A flat, mostly stranded face is hard to bind because its chemistry is mixed. Here, greasy leucine, isoleucine and tryptophan side chains lie beside glutamines, arginines, an aspartate and, on a nearby loop, a lysine. A binder must cover the greasy patches without burying a charge that has no partner, and must meet the polar groups with side chains of the right size. The target is an RHS domain-containing protein from Yersinia, and the binder is a small helical protein that lays two helices and the loop between them across this face.

Target sequence: MVVRQDSARIQRYRYDGDNRLVGAKGDGPKGLFEAQYHYDALGRRLSKSVSTRQERHETHFLWQGLRLLQSRTADSQQTYCYDPNEAYTPLACIERRYGEDQLYWYHTDLNGSPQEVTNKQGDMVWSGQYGVFGQVTRQTEAMWRNLSKPLGQFRQ

Starting binder sequence: SERRRELADAYRDAVQQIIDVGRREPLSAREVARLIASLFRLWGFLADQDDERIESVPDDDPLRDVRREAEERLREYAASL

Predicted complex (target, then binder):
Amino acid sequence: MVVRQDSARIQRYRYDGDNRLVGAKGDGPKGLFEAQYHYDALGRRLSKSVSTRQERHETHFLWQGLRLLQSRTADSQQTYCYDPNEAYTPLACIERRYGEDQLYWYHTDLNGSPQEVTNKQGDMVWSGQYGVFGQVTRQTEAMWRNLSKPLGQFRQ
Amino acid sequence: SERRRELADAYRDAVQQIIDVGRREPLSAREVARLIASLFRLWGFLADQDDERIESVPDDDPLRDVRREAEERLREYAASL
Repeated sequence: MVVRQDSARIQRYRYDGDNRLVGAKGDGPKGLFEAQYHYDALGRRLSKSVSTRQERHETHFLWQGLRLLQSRTADSQQTYCYDPNEAYTPLACIERRYGEDQLYWYHTDLNGSPQEVTNKQGDMVWSGQYGVFGQVTRQTEAMWRNLSKPLGQFRQ
Repeated sequence: SERRRELADAYRDAVQQIIDVGRREPLSAREVARLIASLFRLWGFLADQDDERIESVPDDDPLRDVRREAEERLREYAASL
């Protein structure tokens, strides 16, 4: 168990025997929180649950092989499609939110890294810049968090 | 088992989403076919390996019918244009 404390808050982290984060709890900016993470034997994250006094957010992940097929919350679902010729290069995401589906297209460089994401009309809804060390330096945070899930969980 | 049934349901849901989006946007039959094929690229990756494709699709596997159903839905979509 790892304990971390700043000047106002104490947070505790729990890891399993493979050093994967399985739990967190503490006193956060919105009061007390508790988070749980579950994995399968291959180390793929199956669920994430974060609870505060006001709300509980659960995300469930469905995998086919080593690629993320769907992520789902109470209010949203993302279905990920990959390039037929490059197994881990994202092609599209269909996001269902409040009963409506939105189609987003990934546009990637020669290495398969996304440079931008567009909607059906061709409007850019995300673009990214990469820093000297390969980190993303500019983005639309909410869309990036959902659209980047296939990349963040499978960069090997 | 339960995992394979869950996958079959997710694939059916994903195909239905593609069809619904295709009718609303609209998308061409080629675009819908590409999106459906991308789903079965994940599925076909497991099935298109030589020996594993032959051995991994028993008659009672809930995933066996999903590809056939998706191909039928694609044909219906194309015919409706």

Every structure and every verdict on binding below comes from computation; nothing was measured.

In the starting design, helix 1 runs from the binder's Glu6 and Leu7, at the target's Leu62, to Arg24, at the target's Asp101. The loop passes the target's Lys120. Helix 2 crosses the target's Leu91, Cys81, Tyr82 and Pro84. This design is the first lead.

The first mutant carries leucine in place of Gln17, mid-helix 1, and aspartate in place of Ser38, mid-helix 2. The modelled interaction gets much weaker, and the lead stays. Gln17 had hydrogen-bonded to the target's Gln77 and Thr79, while Ser38 sat against Cys81 and Tyr82. The mutant's pose is too uncertain to show what replaces these contacts. Leucine cannot hydrogen-bond through its side chain, which may contribute, but the two replacements are not separated.

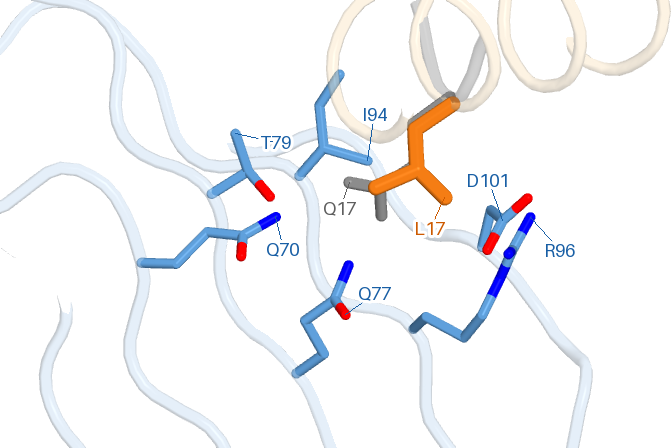
Leucine (orange) in place of Gln17 (gray), with the target's Gln70, Gln77, Thr79, Ile94, Arg96 and Asp101 in blue. Only one of the repeated predictions is pictured each time, with dashes for its possible hydrogen bonds; the text counts only contacts that most of the models share.

Next, arginine in place of Asp48, toward the end of helix 2, is predicted to be harmless: neither better nor worse, so it is not carried forward. Neither side chain has a steady target contact, which probably explains why even a reversal of charge matters little. Nearby, the binder's Arg41 gains packing on the target's Arg67 as Leu42 loses Tyr82.

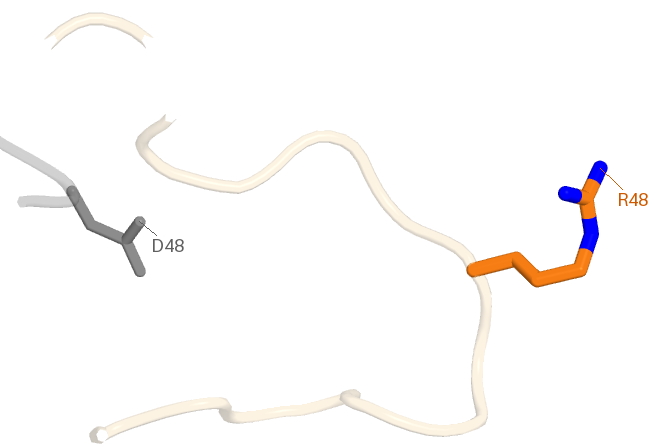
Arginine in place of Asp48, with the old binder laid onto the new pose and no target residue close enough to be drawn.

Another mutant has valine in place of Arg24, at the end of helix 1, and tyrosine in place of Pro26, in the loop. It is less likely to bind, by the model, and the lead is unchanged. Arg24 had packed on the target's Asp101 and hydrogen-bonded to its backbone; Pro26 had no steady contact. Valine offers neither positive charge nor a hydrogen-bonding side chain, a plausible part of the loss. The pose is unreliable, though, and tyrosine's share is unknown.

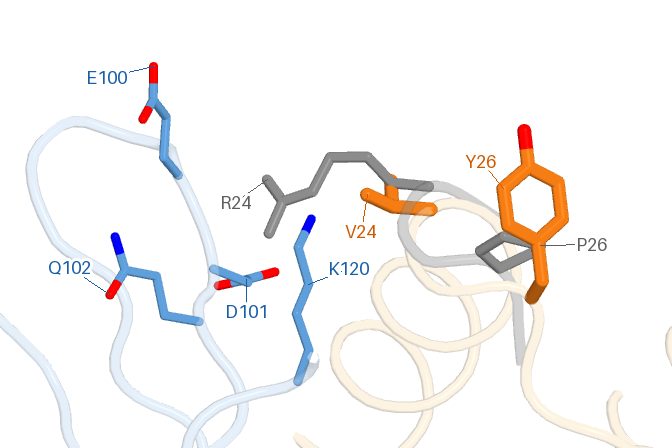
Valine in place of Arg24 and tyrosine in place of Pro26, with the target's Glu100, Asp101, Gln102 and Lys120.

Arginine in place of Ala10, on helix 1, is expected to reduce affinity, so the lead holds. Alanine makes only slight contact with the target's Leu62, Leu69 and Gln70. No dependable pose shows where arginine goes, but a long, charged side chain is probably a poor fit for a spot that held a very small one beside two leucines.

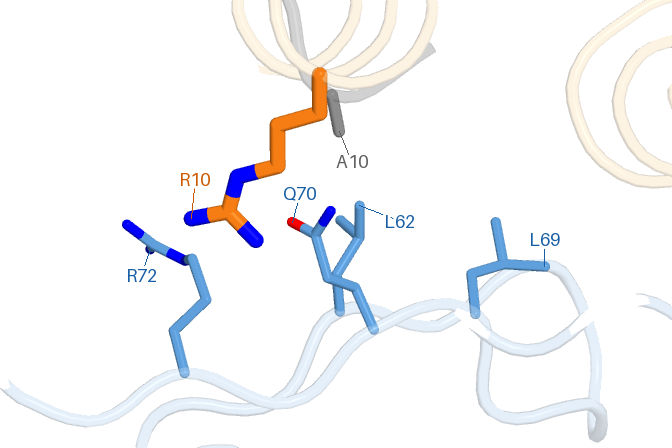
Arginine in place of Ala10, with the target's Leu62, Leu69, Gln70 and Arg72.

In the loop, aspartate in place of Glu25 is predicted to boost binding, and this mutant becomes the current lead. Glutamate had packed on the target's Lys120; aspartate keeps that packing and adds a salt bridge. The shorter acid seems to pair better with the lysine here. Elsewhere, the binder's Arg3 gains a hydrogen bond to the backbone of the target's Trp63, which may also help.

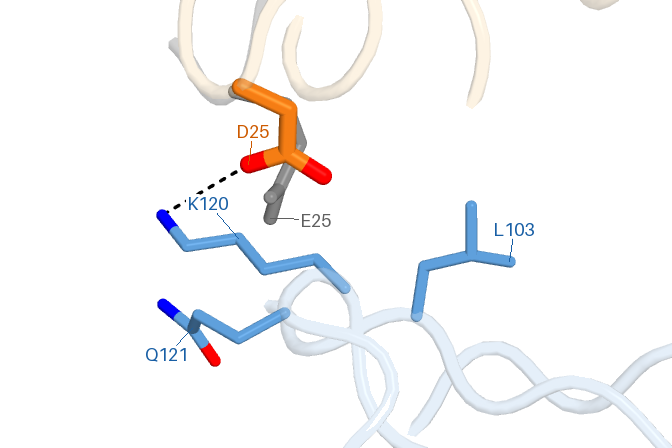
Aspartate in place of Glu25, with the target's Leu103, Lys120 and Gln121.

Glutamate in place of Ser38, now tested alone, is predicted to be severely harmful. The current lead remains. Serine had packed on the target's Cys81, and no credible pose shows what glutamate does instead. The likely trouble is a larger, negatively charged side chain where a small, neutral one had fitted.

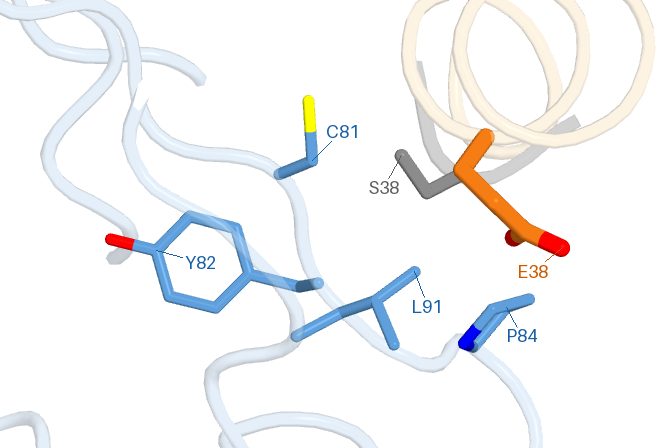
Glutamate in place of Ser38, with the target's Cys81, Tyr82, Pro84 and Leu91.

Two replacements come together in the next mutant: asparagine in place of Arg3, near the start of helix 1, and glutamine in place of Leu42, on helix 2. The modelled interaction gets stronger, and both are carried forward. Arg3 had sat near the target's Arg44, a like charge, while bonding to Trp63's backbone; asparagine makes only slight contact with Leu62 and Trp63. Leu42 had packed on the target's Gln64 and Arg67. Gln42 hydrogen-bonds through its backbone to Gln64 and through its side chain to the backbone of Tyr82. A polar side chain plausibly suits these neighbors better, but the gain cannot be assigned to either replacement. One contact is lost, between the binder's Leu35 and Cys81.

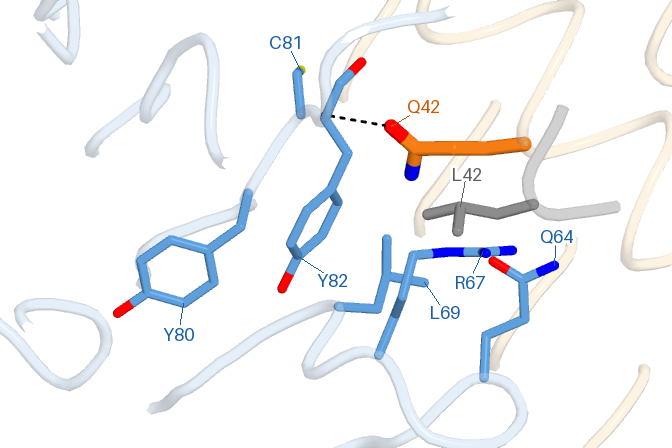
Glutamine in place of Leu42, with the target's Gln64, Arg67, Leu69, Tyr80, Cys81 and Tyr82.

Valine in place of Leu7, on helix 1, leaves predicted binding about where it was, and the lead is kept. Leucine packs on the target's Leu62 and Gln64; valine does too, and also reaches Leu69. Both side chains are greasy, which probably accounts for the small effect.

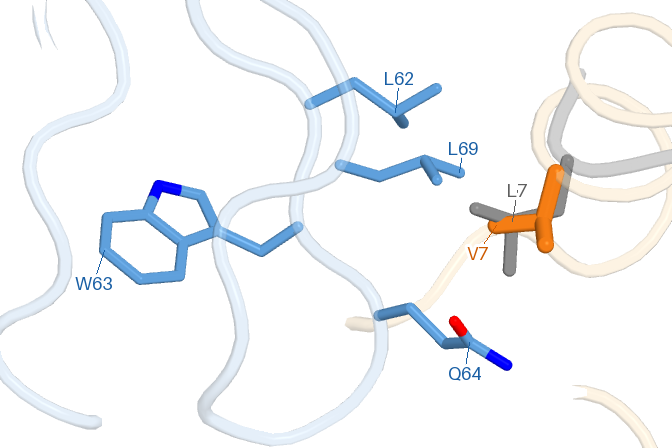
Valine in place of Leu7, with the target's Leu62, Trp63, Gln64 and Leu69.

On helix 2, glutamate in place of Ala37 is combined with alanine in place of Ser38. This mutant is predicted to diminish binding, and neither replacement is kept. Position 37 packs on the target's Pro84 before and after. Ser38, however, had hydrogen-bonded to the backbone of Tyr82, and alanine, which has no hydroxyl, packs on Pro84 instead. That lost bond is a reasonable suspect, though the pair alone cannot prove it.

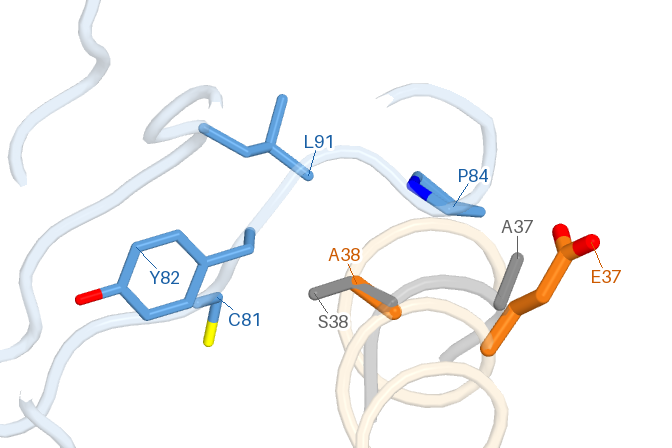
Glutamate in place of Ala37 and alanine in place of Ser38, with the target's Cys81, Tyr82, Pro84 and Leu91.

Valine in place of Leu7 returns, joined by serine in place of Arg41 on helix 2. By the model, this mutant is less likely to bind, and the lead stands. Val7 keeps Leu62 but loses Gln64. Ser41 keeps Arg41's packing on Pro84 and adds hydrogen bonds to Arg67 and to the backbone of Tyr82. The contacts do not explain the decline: more hydrogen bonds need not mean better predicted binding.

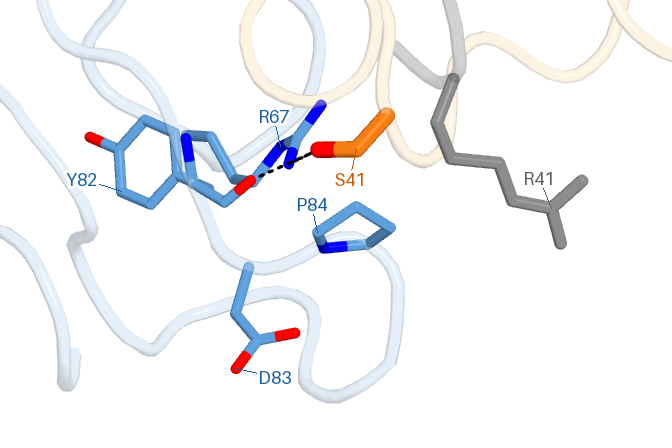
Serine in place of Arg41, with the target's Arg67, Tyr82, Asp83 and Pro84.

Arginine in place of Gln42 is expected to reduce affinity, leaving the lead as it was. Both of glutamine's hydrogen bonds disappear, along with its packing on Tyr82, and arginine makes only marginal contact with Pro84. Its positive charge is probably also unwelcome near the target's Arg67. Renewed packing on Cys81 by the binder's Leu35 and Ser38 does not make up the difference.

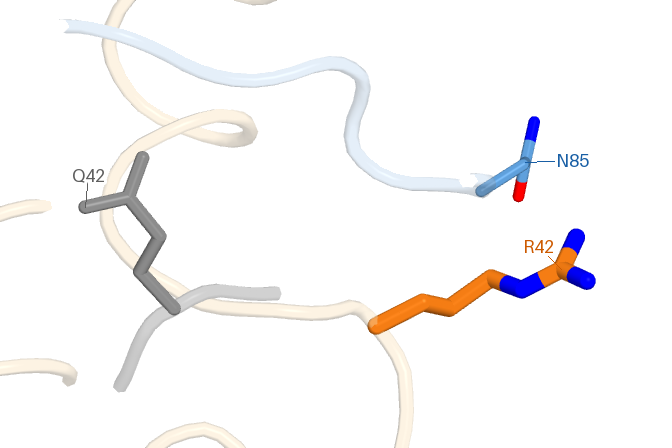
Arginine in place of Gln42, with the old binder laid onto the new pose and the target's Asn85.

The next mutant has valine in place of Asp25, in the loop, and tyrosine in place of Glu31, on helix 2. It is predicted to be severely harmful, and the lead is unchanged. Val25 still packs on Lys120 but loses aspartate's salt bridge to it and hydrogen bond to Gln121. Tyr31 loses Glu31's packing on Trp105. An uncharged side chain cannot pair with the lysine, a likely part of the loss, but the shares are not separated. New salt bridges from the binder's Arg24 to Asp101 and Arg34 to Asp83 do not rescue the mutant.

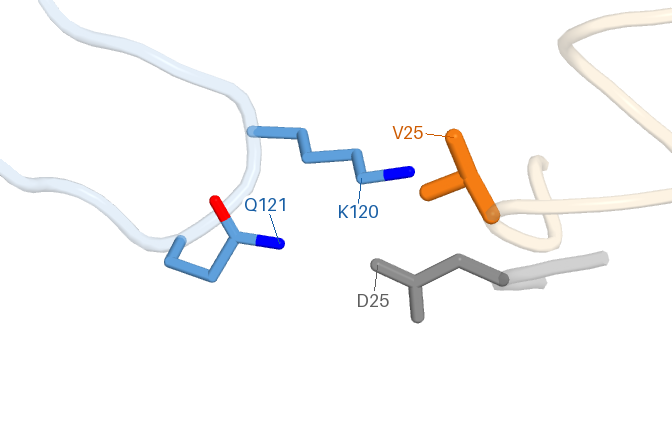
Valine in place of Asp25, with the target's Lys120 and Gln121.

Histidine in place of Glu6, near the start of helix 1, makes the modelled interaction much weaker. The lead stays. Glutamate packs on the target's Leu62, while histidine scarcely meets it. Lost packing may contribute, but one contact hardly accounts for so large a drop.

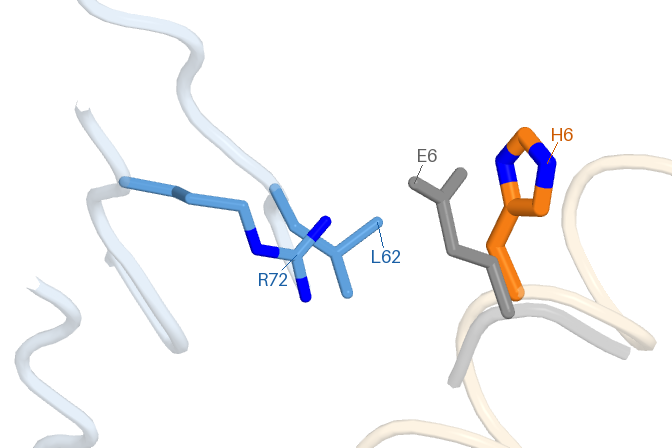
Histidine in place of Glu6, with the target's Leu62 and Arg72.

At position 41, methionine in place of arginine is predicted to be neutral, and it is not carried forward. Arginine packs on Pro84; methionine does the same and adds Tyr82 and Ala87. Positive charge therefore seems unnecessary here, yet the extra greasy contact brings no predicted gain.

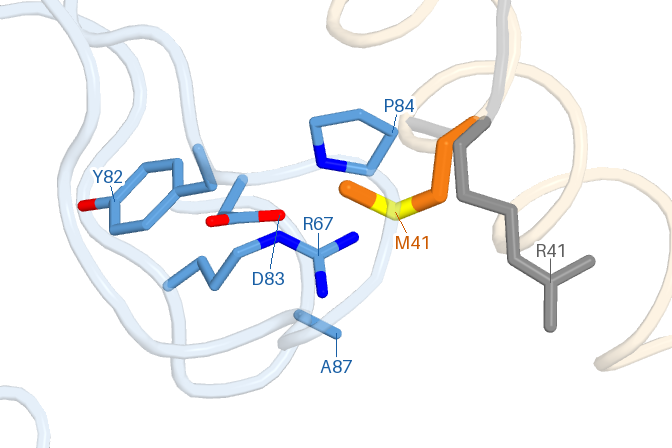
Methionine in place of Arg41, with the target's Arg67, Tyr82, Asp83, Pro84 and Ala87.

Aspartate in place of Glu31 and phenylalanine in place of Arg34, both on helix 2, form the next mutant. Together they are predicted to diminish binding greatly, so the lead persists. Phe34 still packs on Leu91, as arginine did, but Asp31 loses Glu31's contact with Trp105. The shorter acid may not reach that far; the pair leaves the cause open.

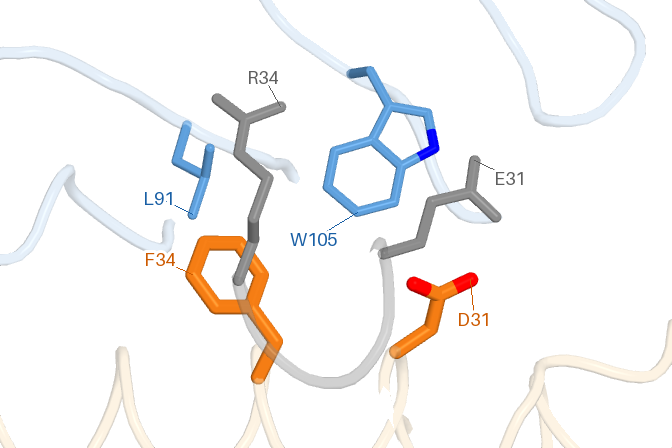
Aspartate in place of Glu31 and phenylalanine in place of Arg34, with the target's Leu91 and Trp105.

Valine in place of Leu7 is now paired with asparagine in place of Gln42. The mutant is much less likely to bind, by the model, and the lead remains. Asn42 keeps the backbone bond to Gln64 and gains one to Arg67, but loses glutamine's bond to the backbone of Tyr82. Since valine alone was nearly neutral, suspicion falls on the shorter asparagine, or on the combination.

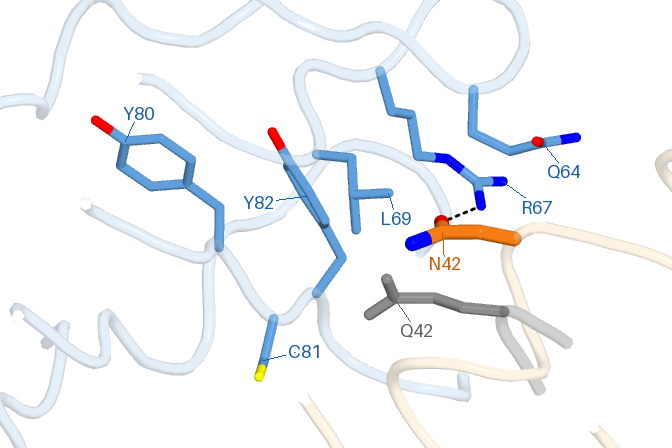
Asparagine in place of Gln42, with the target's Gln64, Arg67, Leu69, Tyr80, Cys81 and Tyr82.

Glutamate in place of Asp25 comes with glutamine in place of Phe45, on helix 2. The pair is expected to reduce affinity, and the lead does not change. Glu25 still packs on Lys120 but loses the salt bridge and the bond to Gln121, again hinting that the shorter acid fits better. Phe45 had no steady contact, and Gln45 only grazes Pro84, but its part in the loss cannot be excluded.

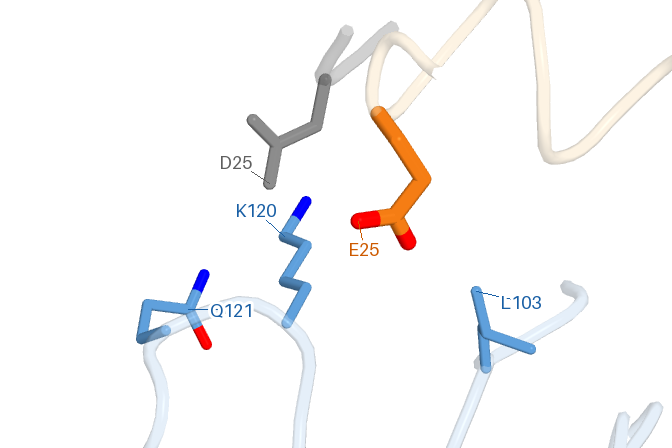
Glutamate in place of Asp25, with the target's Leu103, Lys120 and Gln121.

Glutamate in place of Ala37, now alone, is predicted to be harmless, without a gain to carry forward. Both side chains pack on Pro84. The earlier loss with alanine at position 38 thus points toward the missing serine, or toward the two changes acting together.

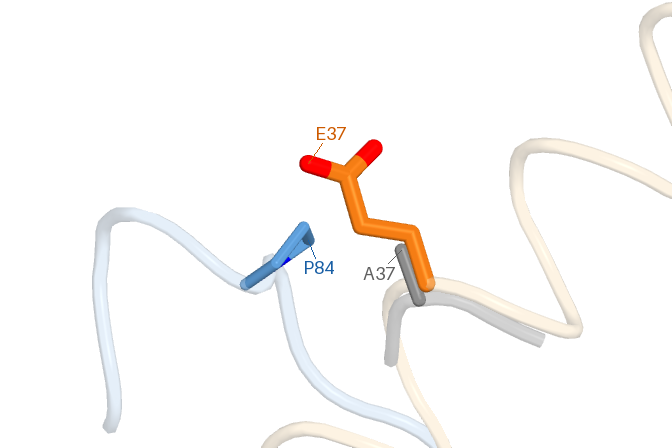
Glutamate in place of Ala37, with the target's Pro84.

Another mutant puts isoleucine in place of Val21, on helix 1, and serine in place of Arg41, on helix 2. The modelled interaction gets stronger, and both replacements enter the lead. Val21 had packed on Asp101 and Lys120; the larger isoleucine also covers Gln102 and Leu103. Ser41 keeps the packing on Pro84. The added greasy contact is a likely contributor, though serine's share is not isolated.

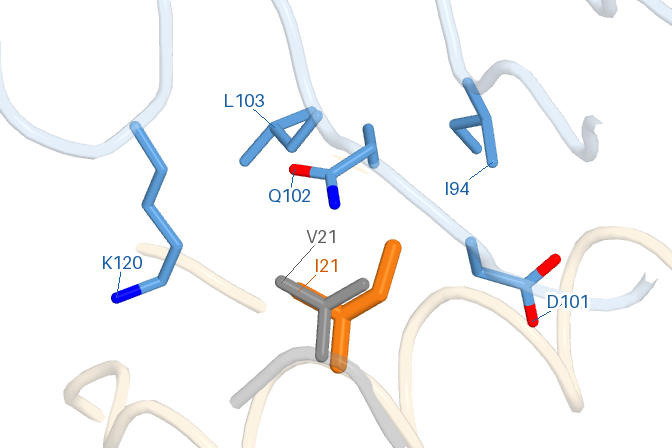
Isoleucine in place of Val21, with the target's Ile94, Asp101, Gln102, Leu103 and Lys120.

This lead is the best design overall, with a large predicted improvement over the start. It carries Asn3, Ile21, Asp25, Ser41 and Gln42.

Final binder sequence: SENRRELADAYRDAVQQIIDIGRRDPLSAREVARLIASLFSQWGFLADQDDERIESVPDDDPLRDVRREAEERLREYAASL

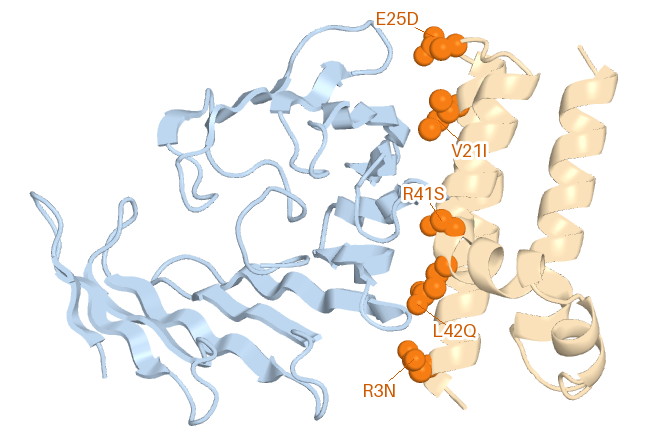
The whole final complex, with the target pale blue, the binder pale orange and the side chains that differ from the start as orange spheres.

What does this target want from a binder? The predictions favor greasy side chains along helix 1: leucine or valine at position 7, over Leu62, and probably isoleucine at 21, near Leu103. Position 10 favors something small over arginine, and position 6 favors glutamate over histidine. In the loop, an acid should face Lys120, with aspartate apparently better than glutamate. On helix 2, position 38 favors serine: glutamate is strongly disfavored, and alanine probably falls short. Glutamine looks best at 42, where arginine is disfavored and asparagine is suspect; yet in the final model it simply packs on Arg67, so its hydrogen bonds may not be the whole story. Positions 37, 41 and 48 appear tolerant. Glu31 and Arg34 are safer left alone, since changes there were tried only in harmful pairs. Above all, the predictions advise against placing bulk or charge where a small side chain fits, and against giving up the acid that faces the lysine.